# Antibody Fv replacements against CRISPR protein Csm2

The target is CRISPR system Cms protein Csm2, from Chloroflexota: MKMANAQPFDLQQIDRIIREGHPETLVEVSRELGERLARGGLTTHQLRNLYGEIRRIMMEVEQAEAEASGGSSKLSPRVWWRILLLKPRMAYQASRIQRRDNPMLLLKEVLERAIDQIQEDSKRFHRFVDFVEAILAYHRYYQEGRQG

The starting Fv, numbered sequentially along each chain: VH: DVQLQESGPSLVKPSQTLSLTCSVTGDSRKLTTYSWIRKFPGNRLEYMGFVSTLQPPGYNPSLKSRISITRDTSKNQYYLDLNSVTTEDTATYYCANSGLAYWGQGTLVTVSA VL: DIVLTQSPATLSVTPGNSVSLSCRASQSVDEFLHWYQQKSHESPRLLIKYATILESGIPSRFSGSGSGTDFTLSINSVETEDFGMYFCQQDKTLIDTFGGGTKLEIK

Here is the predicted structure of the unmutated complex.
Amino acid sequence: MKMANAQPFDLQQIDRIIREGHPETLVEVSRELGERLARGGLTTHQLRNLYGEIRRIMMEVEQAEAEASGGSSKLSPRVWWRILLLKPRMAYQASRIQRRDNPMLLLKEVLERAIDQIQEDSKRFHRFVDFVEAILAYHRYYQEGRQG
Amino acid sequence: DVQLQESGPSLVKPSQTLSLTCSVTGDSRKLTTYSWIRKFPGNRLEYMGFVSTLQPPGYNPSLKSRISITRDTSKNQYYLDLNSVTTEDTATYYCANSGLAYWGQGTLVTVSA
Amino acid sequence: DIVLTQSPATLSVTPGNSVSLSCRASQSVDEFLHWYQQKSHESPRLLIKYATILESGIPSRFSGSGSGTDFTLSINSVETEDFGMYFCQQDKTLIDTFGGGTKLEIK
């Protein structure tokens, strides 16, 4: 067993993922977070509920990008509103877990920092979706008990 | 490596406040949770409570309002205050990380007149 | 609160023999049950996490089983360094609880 839980990431790395688009940081952080979430007992169902809403928002973003050729990368106010509503959604999901080691609280804090870095930019939102998908992939990997 | 070390007085008089510090090295995380646990004479372990950047602190109901656990994240220090101690609070006090995988060496605190 | 009851309180064993230690929870803790060893003048050492997962660096003669309310720590071929106290701990709830311990001693 490696000591991955002894060297967790730092919130400033989230800024590098979303604001700066740094791919190595995305992979490193999503792997470590995915492992911590799996070890902390976060279920695949809990993650997919959050991801389902994120996917629906992403479909709306992609449609708007196709219709607004040559336009700004700025997200519409309606889309931005839906993205911000992910925060109370995560708070609700975390409130349903009454454990000291509450993995949904960890996920919420990380993703709220990531959302703050989107700043209405569609390119940054794409990075946010990539990040969430990577977390989900690593969570599944570690949840199945594979050696890492 | 994460290392934890408890420090504070080894002798406290009844009715006083027991104040201990957990100093953590090798942990640069900002999303942290640290716990205090004590071991009584006779080898009984009691989970006392935790402090976290993710949620409000949680305290063992048996300690009621006597306990306060606080943090200074910039110093990587975590503090236990236990008010109105009695001889029944004589124990070895430990701090530990979130998963209770890393523990300090422990500090024996004796409460006596 | 969830009460963890460990049995036996003391277990005397000759090195080389195998033993099993019991921990029973007053209500289900699912898999959120962990096992610790504590020798004299040392801090507790995590052995098994989540009922069955061996902590890194712990010898393979240690194993855990169970879920819900009934849990077992097994030590295959006890060695002289294994004598000491063994505790179970649950963290399903906001405030953890520990079992009363089993003292493993030389027969």

All structures and binding outcomes here are computed predictions, not measurements.

## Round 1: heavy-chain G99N + light-chain Y50L

Problem: Heavy-chain G99 grazes target R100, and light-chain Y50 rests on target R39. Is tighter or looser binding predicted after G99N + Y50L?

Solution: Neither, really, so the starting design remains the running best. N99 brushes target D101, L50 lies against target G41, and heavy-chain S98 gains a hydrogen bond to D101. Gains and losses may cancel.

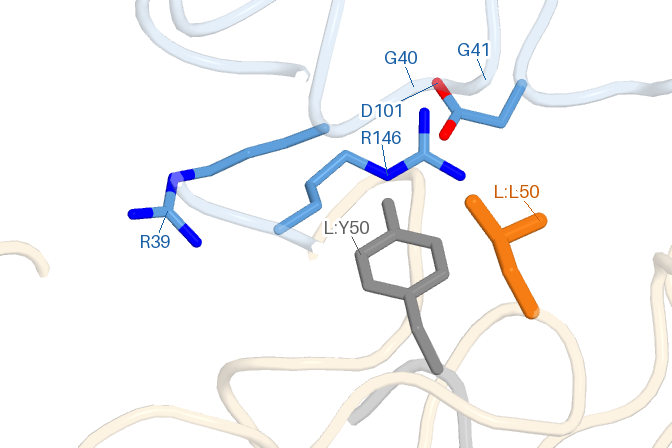
Light-chain Y50L near target R39, G40 and G41, with the old side chain gray, the new one orange and target residues blue. Only one of the repeated predictions is pictured each time, with dashes for its possible hydrogen bonds; only those that persist from model to model count as bonds in the text.

## Round 2: light-chain Y50L

Problem: Y50, in CDR-L2, leans on target R39. Should I worry that Y50L alone might wreck binding?

Solution: No, predicted binding is about the same, and the running best stays. The pose shifts, leaving leucine in faint contact with target A38, R39 and G41. The aromatic ring appears dispensable.

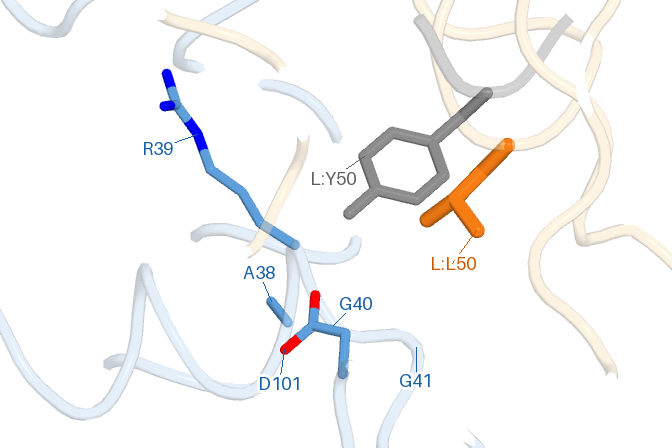
Light-chain Y50L beside target A38, R39 and G41.

## Round 3: heavy-chain T33Y + Y102F

Problem: T33 sits against target R100, and Y102 against target M3. Does T33Y + Y102F bring stronger predicted binding than the running best?

Solution: No, predicted binding roughly matches it, and neither replacement is kept. Y33 hydrogen-bonds to R100 and presses on both it and target D101. F102 makes no lasting contact, and heavy-chain S98 loses its backbone hydrogen bond to R100, perhaps offsetting the gain.

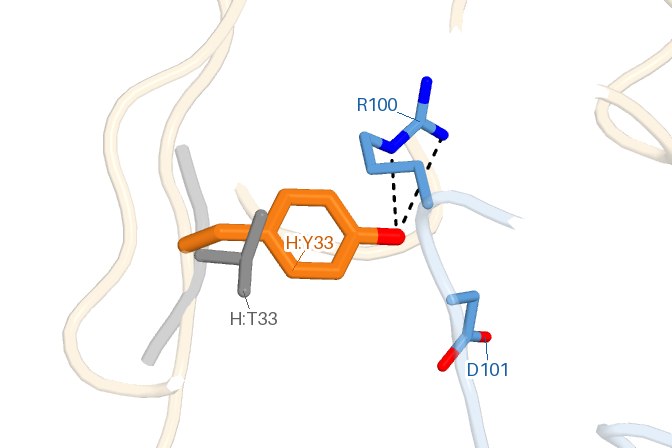
Heavy-chain T33Y with target R100 and D101.

## Round 4: heavy-chain R29I + L54F

Problem: R29 skims target N5, while L54, in CDR-H2, nestles against the target's helical L105 and E109. Tighter or looser after R29I + L54F?

Solution: Looser, the prediction says, and both are dropped. No reliable pose emerges. Phenylalanine may crowd the helix, or the arginine may be missed; the pair cannot tell us which.

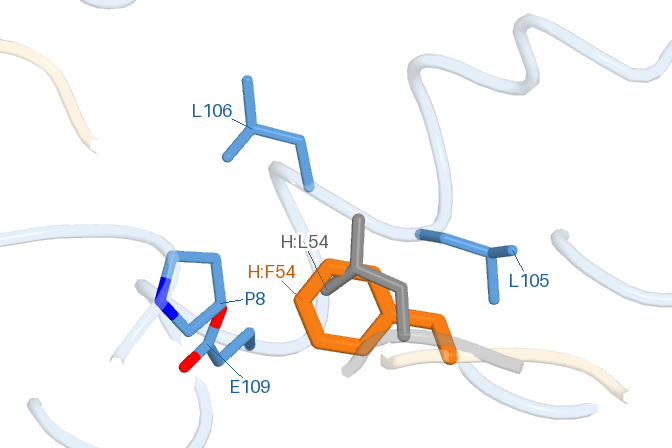
Heavy-chain L54F among target P8, L105, L106 and E109.

## Round 5: heavy-chain T33S

Problem: T33, in CDR-H1, contacts target R100. Could T33S damage binding?

Solution: No, it is predicted to enhance binding, and this becomes the running best. In a shifted pose, S33 and the heavy-chain G99 backbone hydrogen-bond to target D101. Heavy-chain L31 leaves target E109, and heavy-chain S98 loses its backbone bond to R100. Shedding a methyl group plausibly lets the hydroxyl reach D101's carboxylate.

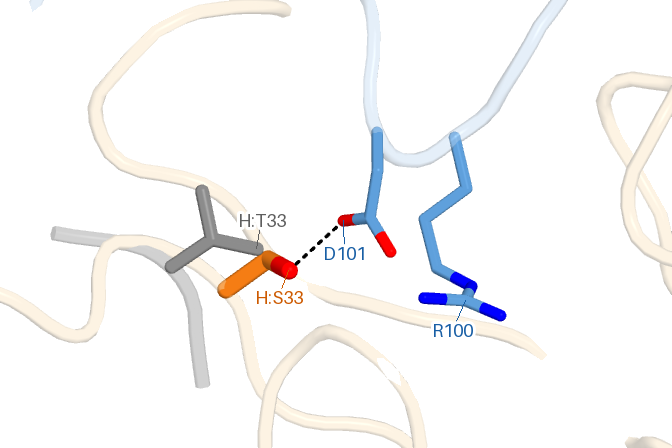
Heavy-chain T33S beside target R100 and D101.

## Round 6: heavy-chain T53I + light-chain F32Y

Problem: Heavy-chain T53 hardly reaches target A6, and light-chain F32 lies against target G41 and R99. Does T53I + F32Y strengthen predicted binding?

Solution: No, it stays level with the running best, which is retained. I53 covers target A6, Q7 and P8. Y32 keeps the R99 contact and hydrogen-bonds to G41's backbone, while light-chain Y50 bonds to R99. The contacts do not explain why these additions bring no benefit.

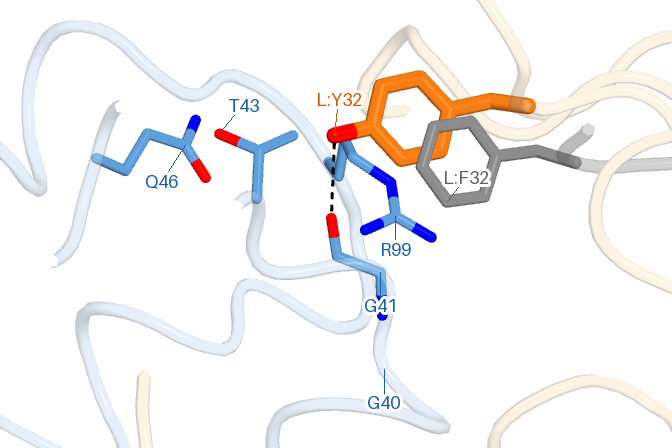
Light-chain F32Y near target G41, T43 and R99.

## Round 7: heavy-chain L100V

Problem: L100, in CDR-H3, packs against target R100. Should we expect tighter or looser binding after L100V?

Solution: Neither is predicted, so leucine stays. The shorter valine only grazes R100. New contacts, heavy-chain L54 with target P8 and light-chain I53 with target R146, may compensate.

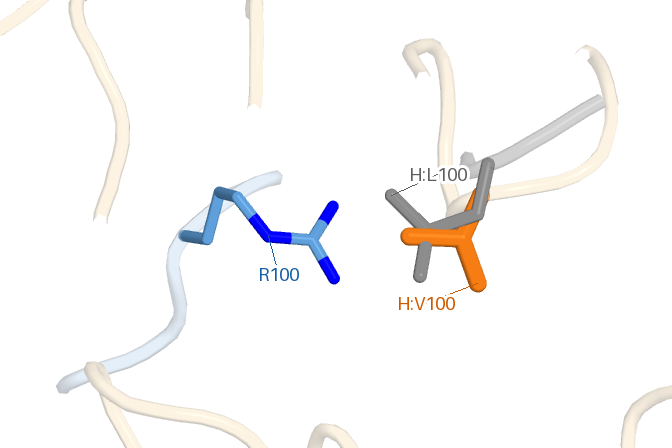
Heavy-chain L100V next to target R100.

## Round 8: heavy-chain L54T + S98K

Problem: L54 rests on target L105 and E109, and S98 hydrogen-bonds to target D101. Should I worry about L54T + S98K?

Solution: Yes, binding is predicted to worsen greatly, and the pair is discarded. There is no trustworthy pose. Threonine offers the helix less hydrophobic surface, and lysine puts a long, positive side chain near target R100; either could be responsible.

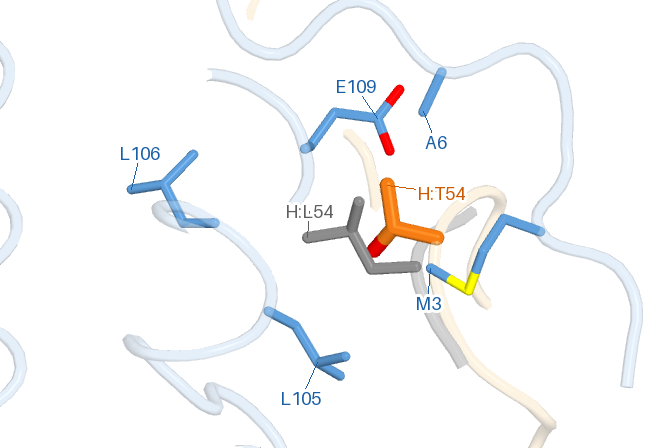
Heavy-chain L54T laid onto the earlier design's pose, near target L105, L106 and E109.

## Round 9: heavy-chain K30S

Problem: K30, in CDR-H1, forms a salt bridge with target E32 and a backbone hydrogen bond to target R36. Does K30S bring stronger binding than the running best?

Solution: Yes, stronger binding is predicted, and K30S is carried forward. S30 hydrogen-bonds to the backbone of target F9. Heavy-chain L31 now bonds to R36 through its backbone and packs against target L106, although heavy-chain R29 approaches the similarly charged R36. The small serine may let the loop settle better, outweighing the lost salt bridge.

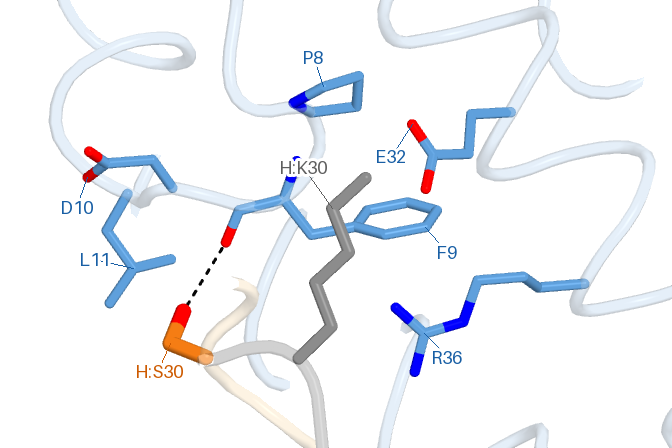
Heavy-chain K30S with target F9, E32 and R36.

## Round 10: heavy-chain S33T + Q55G

Problem: S33 hydrogen-bonds to target D101. Q55 bonds to the backbone of target R99 and R100 and touches target L105. Tighter or looser after S33T + Q55G?

Solution: Much looser in the prediction, so neither is adopted. The pose moves, T33 trades the D101 bond for packing on R100, and G55 has no stable contact. Heavy-chain L31 also lets go of target R36 and L106. Both replacements remove hydrogen bonds to the same target loop, so both may contribute.

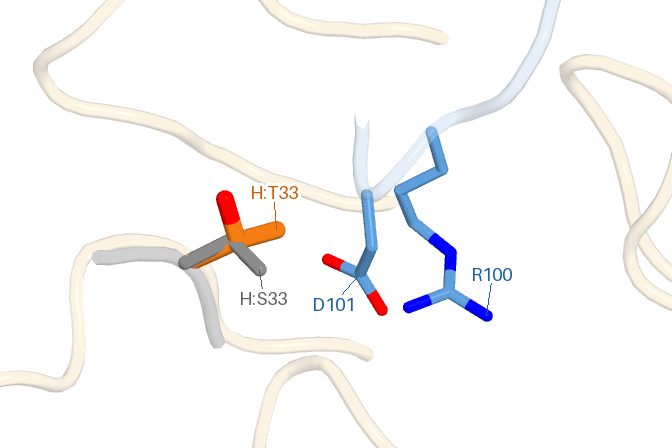
Heavy-chain S33T near target R100 and D101.

## Round 11: heavy-chain S98I

Problem: S98, in CDR-H3, donates a hydrogen bond to target D101. Might S98I harm binding?

Solution: Yes, weaker binding is predicted, and serine stays. I98 packs against D101 and bonds to target R100 through its backbone. As the pose shifts, heavy-chain S33 loses its bond to D101, and heavy-chain Q55 its bond to target R99. A bulky, wholly nonpolar side chain probably suits this charged spot poorly.

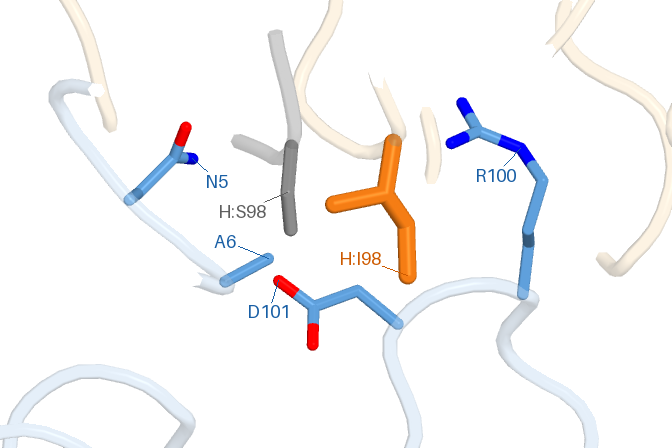
Heavy-chain S98I beside target R100 and D101.

## Round 12: light-chain K92W

Problem: K92, in CDR-L3, only brushes target Q98 and R99. Does K92W improve on the running best?

Solution: No, predicted binding weakens sharply, and lysine remains. Tryptophan touches those residues just as lightly, yet the pose changes, with heavy-chain S30 leaving target F9 and heavy-chain L54 leaving target E109. The local contacts do not account for so large a loss.

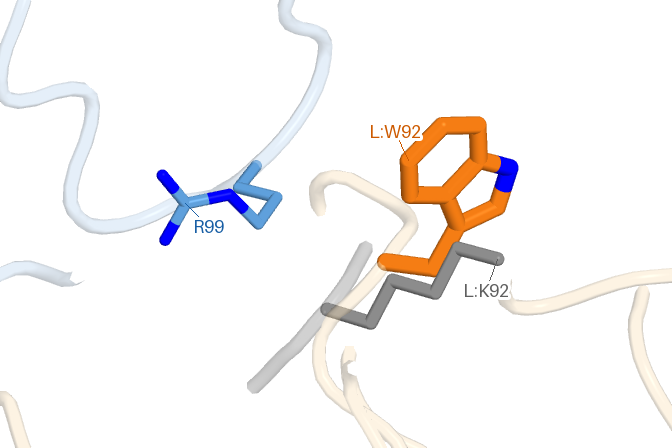
Light-chain K92W near target R99.

## Round 13: heavy-chain S28Y + F50D

Problem: S28 skims target K2 and Q7, and F50, in CDR-H2, lies against target R100. Is binding modelled as tighter or looser after S28Y + F50D?

Solution: Far looser in the model, and the running best stands. No dependable pose is found. Aspartate might seem a natural partner for arginine, but it removes a ring that may cradle R100. S28Y could also be to blame.

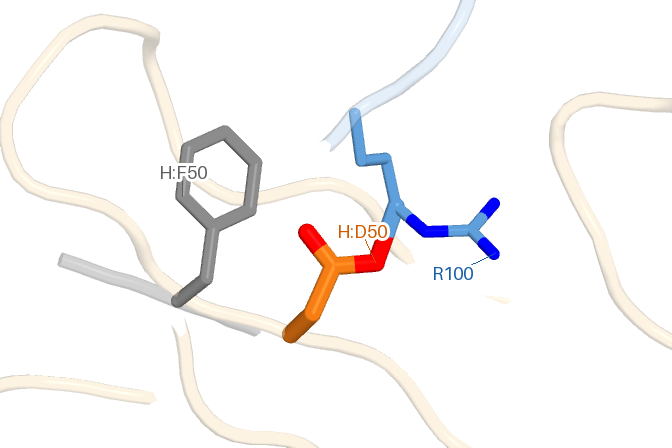
Heavy-chain F50D with target R100.

## Round 14: heavy-chain R29I

Problem: R29, in CDR-H1, sits close to another positive residue, target R36. Is R29I alone cause for concern?

Solution: Yes, binding is predicted to decline, so arginine stays. I29 finds no steady partner, and the shifted pose loses heavy-chain contacts: S30 with target F9, L31 with target L106, and G99 with target D101. R29 may support the loop's placement despite the repulsion. This replacement could also explain some of round 4's loss.

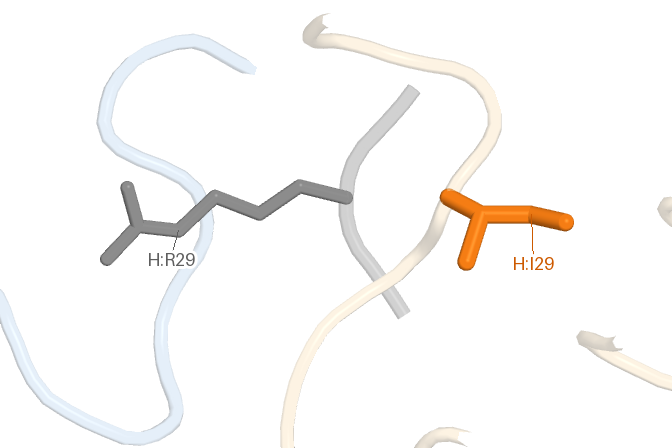
Heavy-chain R29I, with the old binder laid onto the new pose and no target residue close enough to draw.

## Round 15: heavy-chain S98T + light-chain Y50L

Problem: Heavy-chain S98 hydrogen-bonds to target D101. Light-chain Y50 bonds to the backbone of target R39 and packs against R39 and G40. Does S98T + Y50L bring stronger binding?

Solution: Yes, predicted binding strengthens, giving a new running best. T98 rests on D101, and L50 on target R39 and G41. In the shifted pose, heavy-chain S33 and Y47 close against target R100, and heavy-chain R29 leaves target R36, though heavy-chain S30 loses its bond to target F9. Snugger packing may explain the gain. Y50L alone was neutral in an earlier design, so neither replacement can take sole credit.

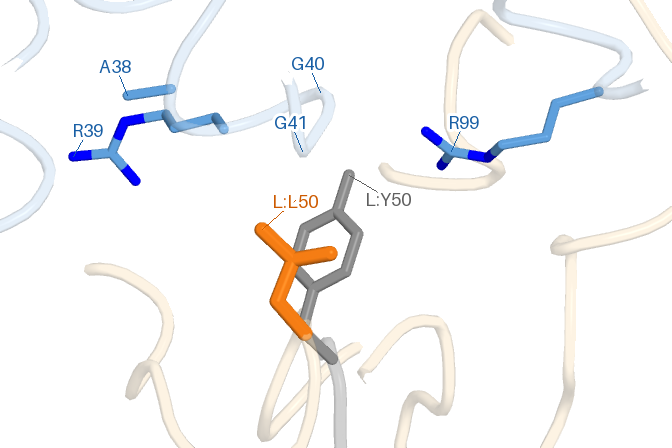
Light-chain Y50L beside target R39, G40 and G41.

## Round 16: light-chain D96G

Problem: D96, in CDR-L3, forms a salt bridge with target R100. Tighter or looser after D96G?

Solution: Much looser, according to the prediction, and aspartate is kept. No convincing pose remains. Glycine removes a countercharge for the closely surrounded R100 and may also make the loop floppier.

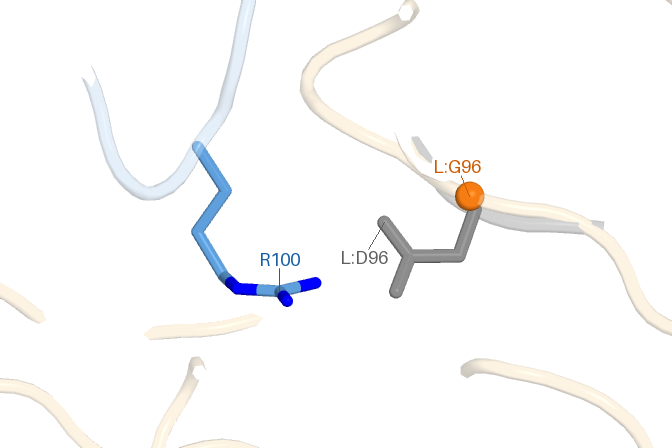
Light-chain D96G laid onto the earlier design's pose, next to target R100.

## Round 17: light-chain F32W

Problem: F32, in CDR-L1, packs against target R99. Should I fear that F32W might spoil binding?

Solution: Yes, predicted binding worsens, and phenylalanine stays. W32 contacts R99 and target G41, but light-chain L50 loses target R39, and light-chain D91 comes near the similarly negative target D101. The double ring may crowd a site that appeared to tolerate tyrosine.

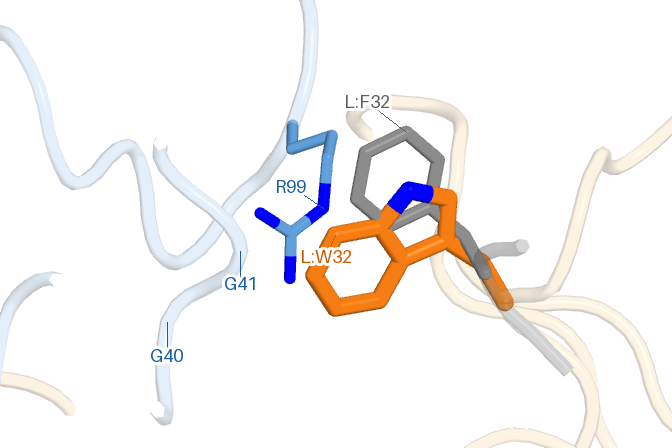
Light-chain F32W with target G40, G41 and R99.

## The final design and what Csm2 wants

The best design comes from round 15. It carries heavy-chain K30S + T33S + S98T and light-chain Y50L, with a confidently modelled interface and far better predicted binding than the start.

Its sequences are: VH: DVQLQESGPSLVKPSQTLSLTCSVTGDSRSLTSYSWIRKFPGNRLEYMGFVSTLQPPGYNPSLKSRISITRDTSKNQYYLDLNSVTTEDTATYYCANTGLAYWGQGTLVTVSA VL: DIVLTQSPATLSVTPGNSVSLSCRASQSVDEFLHWYQQKSHESPRLLIKLATILESGIPSRFSGSGSGTDFTLSINSVETEDFGMYFCQQDKTLIDTFGGGTKLEIK

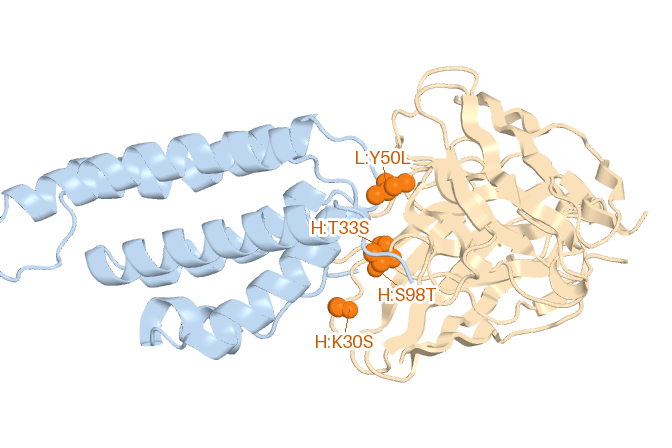
The final complex, with the target pale blue, the binder pale orange and side chains that differ from the start as orange spheres.

The predictions favor a binder that grips the target loop from Q98 to D101. Target R100 wants negative charge from light-chain D96 and D91, with heavy-chain Y47, F50 and L100 packed around it. Target R99 pairs with light-chain D91 and a single aromatic ring at light-chain position 32. Heavy-chain Q55 and light-chain L94 hydrogen-bond to the loop's backbone.

Beside target D101, the predictions favor small, hydroxyl-bearing side chains: serine at heavy-chain position 33, and serine or threonine at 98. Farther out, they favor serine at heavy-chain position 30. Leucines supply hydrophobic packing, heavy-chain L54 against target L105 and L106, and light-chain L50 against target R39 and G41.

The predictions argue against removing light-chain D96, placing tryptophan at light-chain 32 or 92, or placing isoleucine at heavy-chain 29 or 98. Replacing heavy-chain F50, L54 or Q55 also looks risky, though each changes only alongside another residue. Extra contacts alone do not guarantee better predicted binding.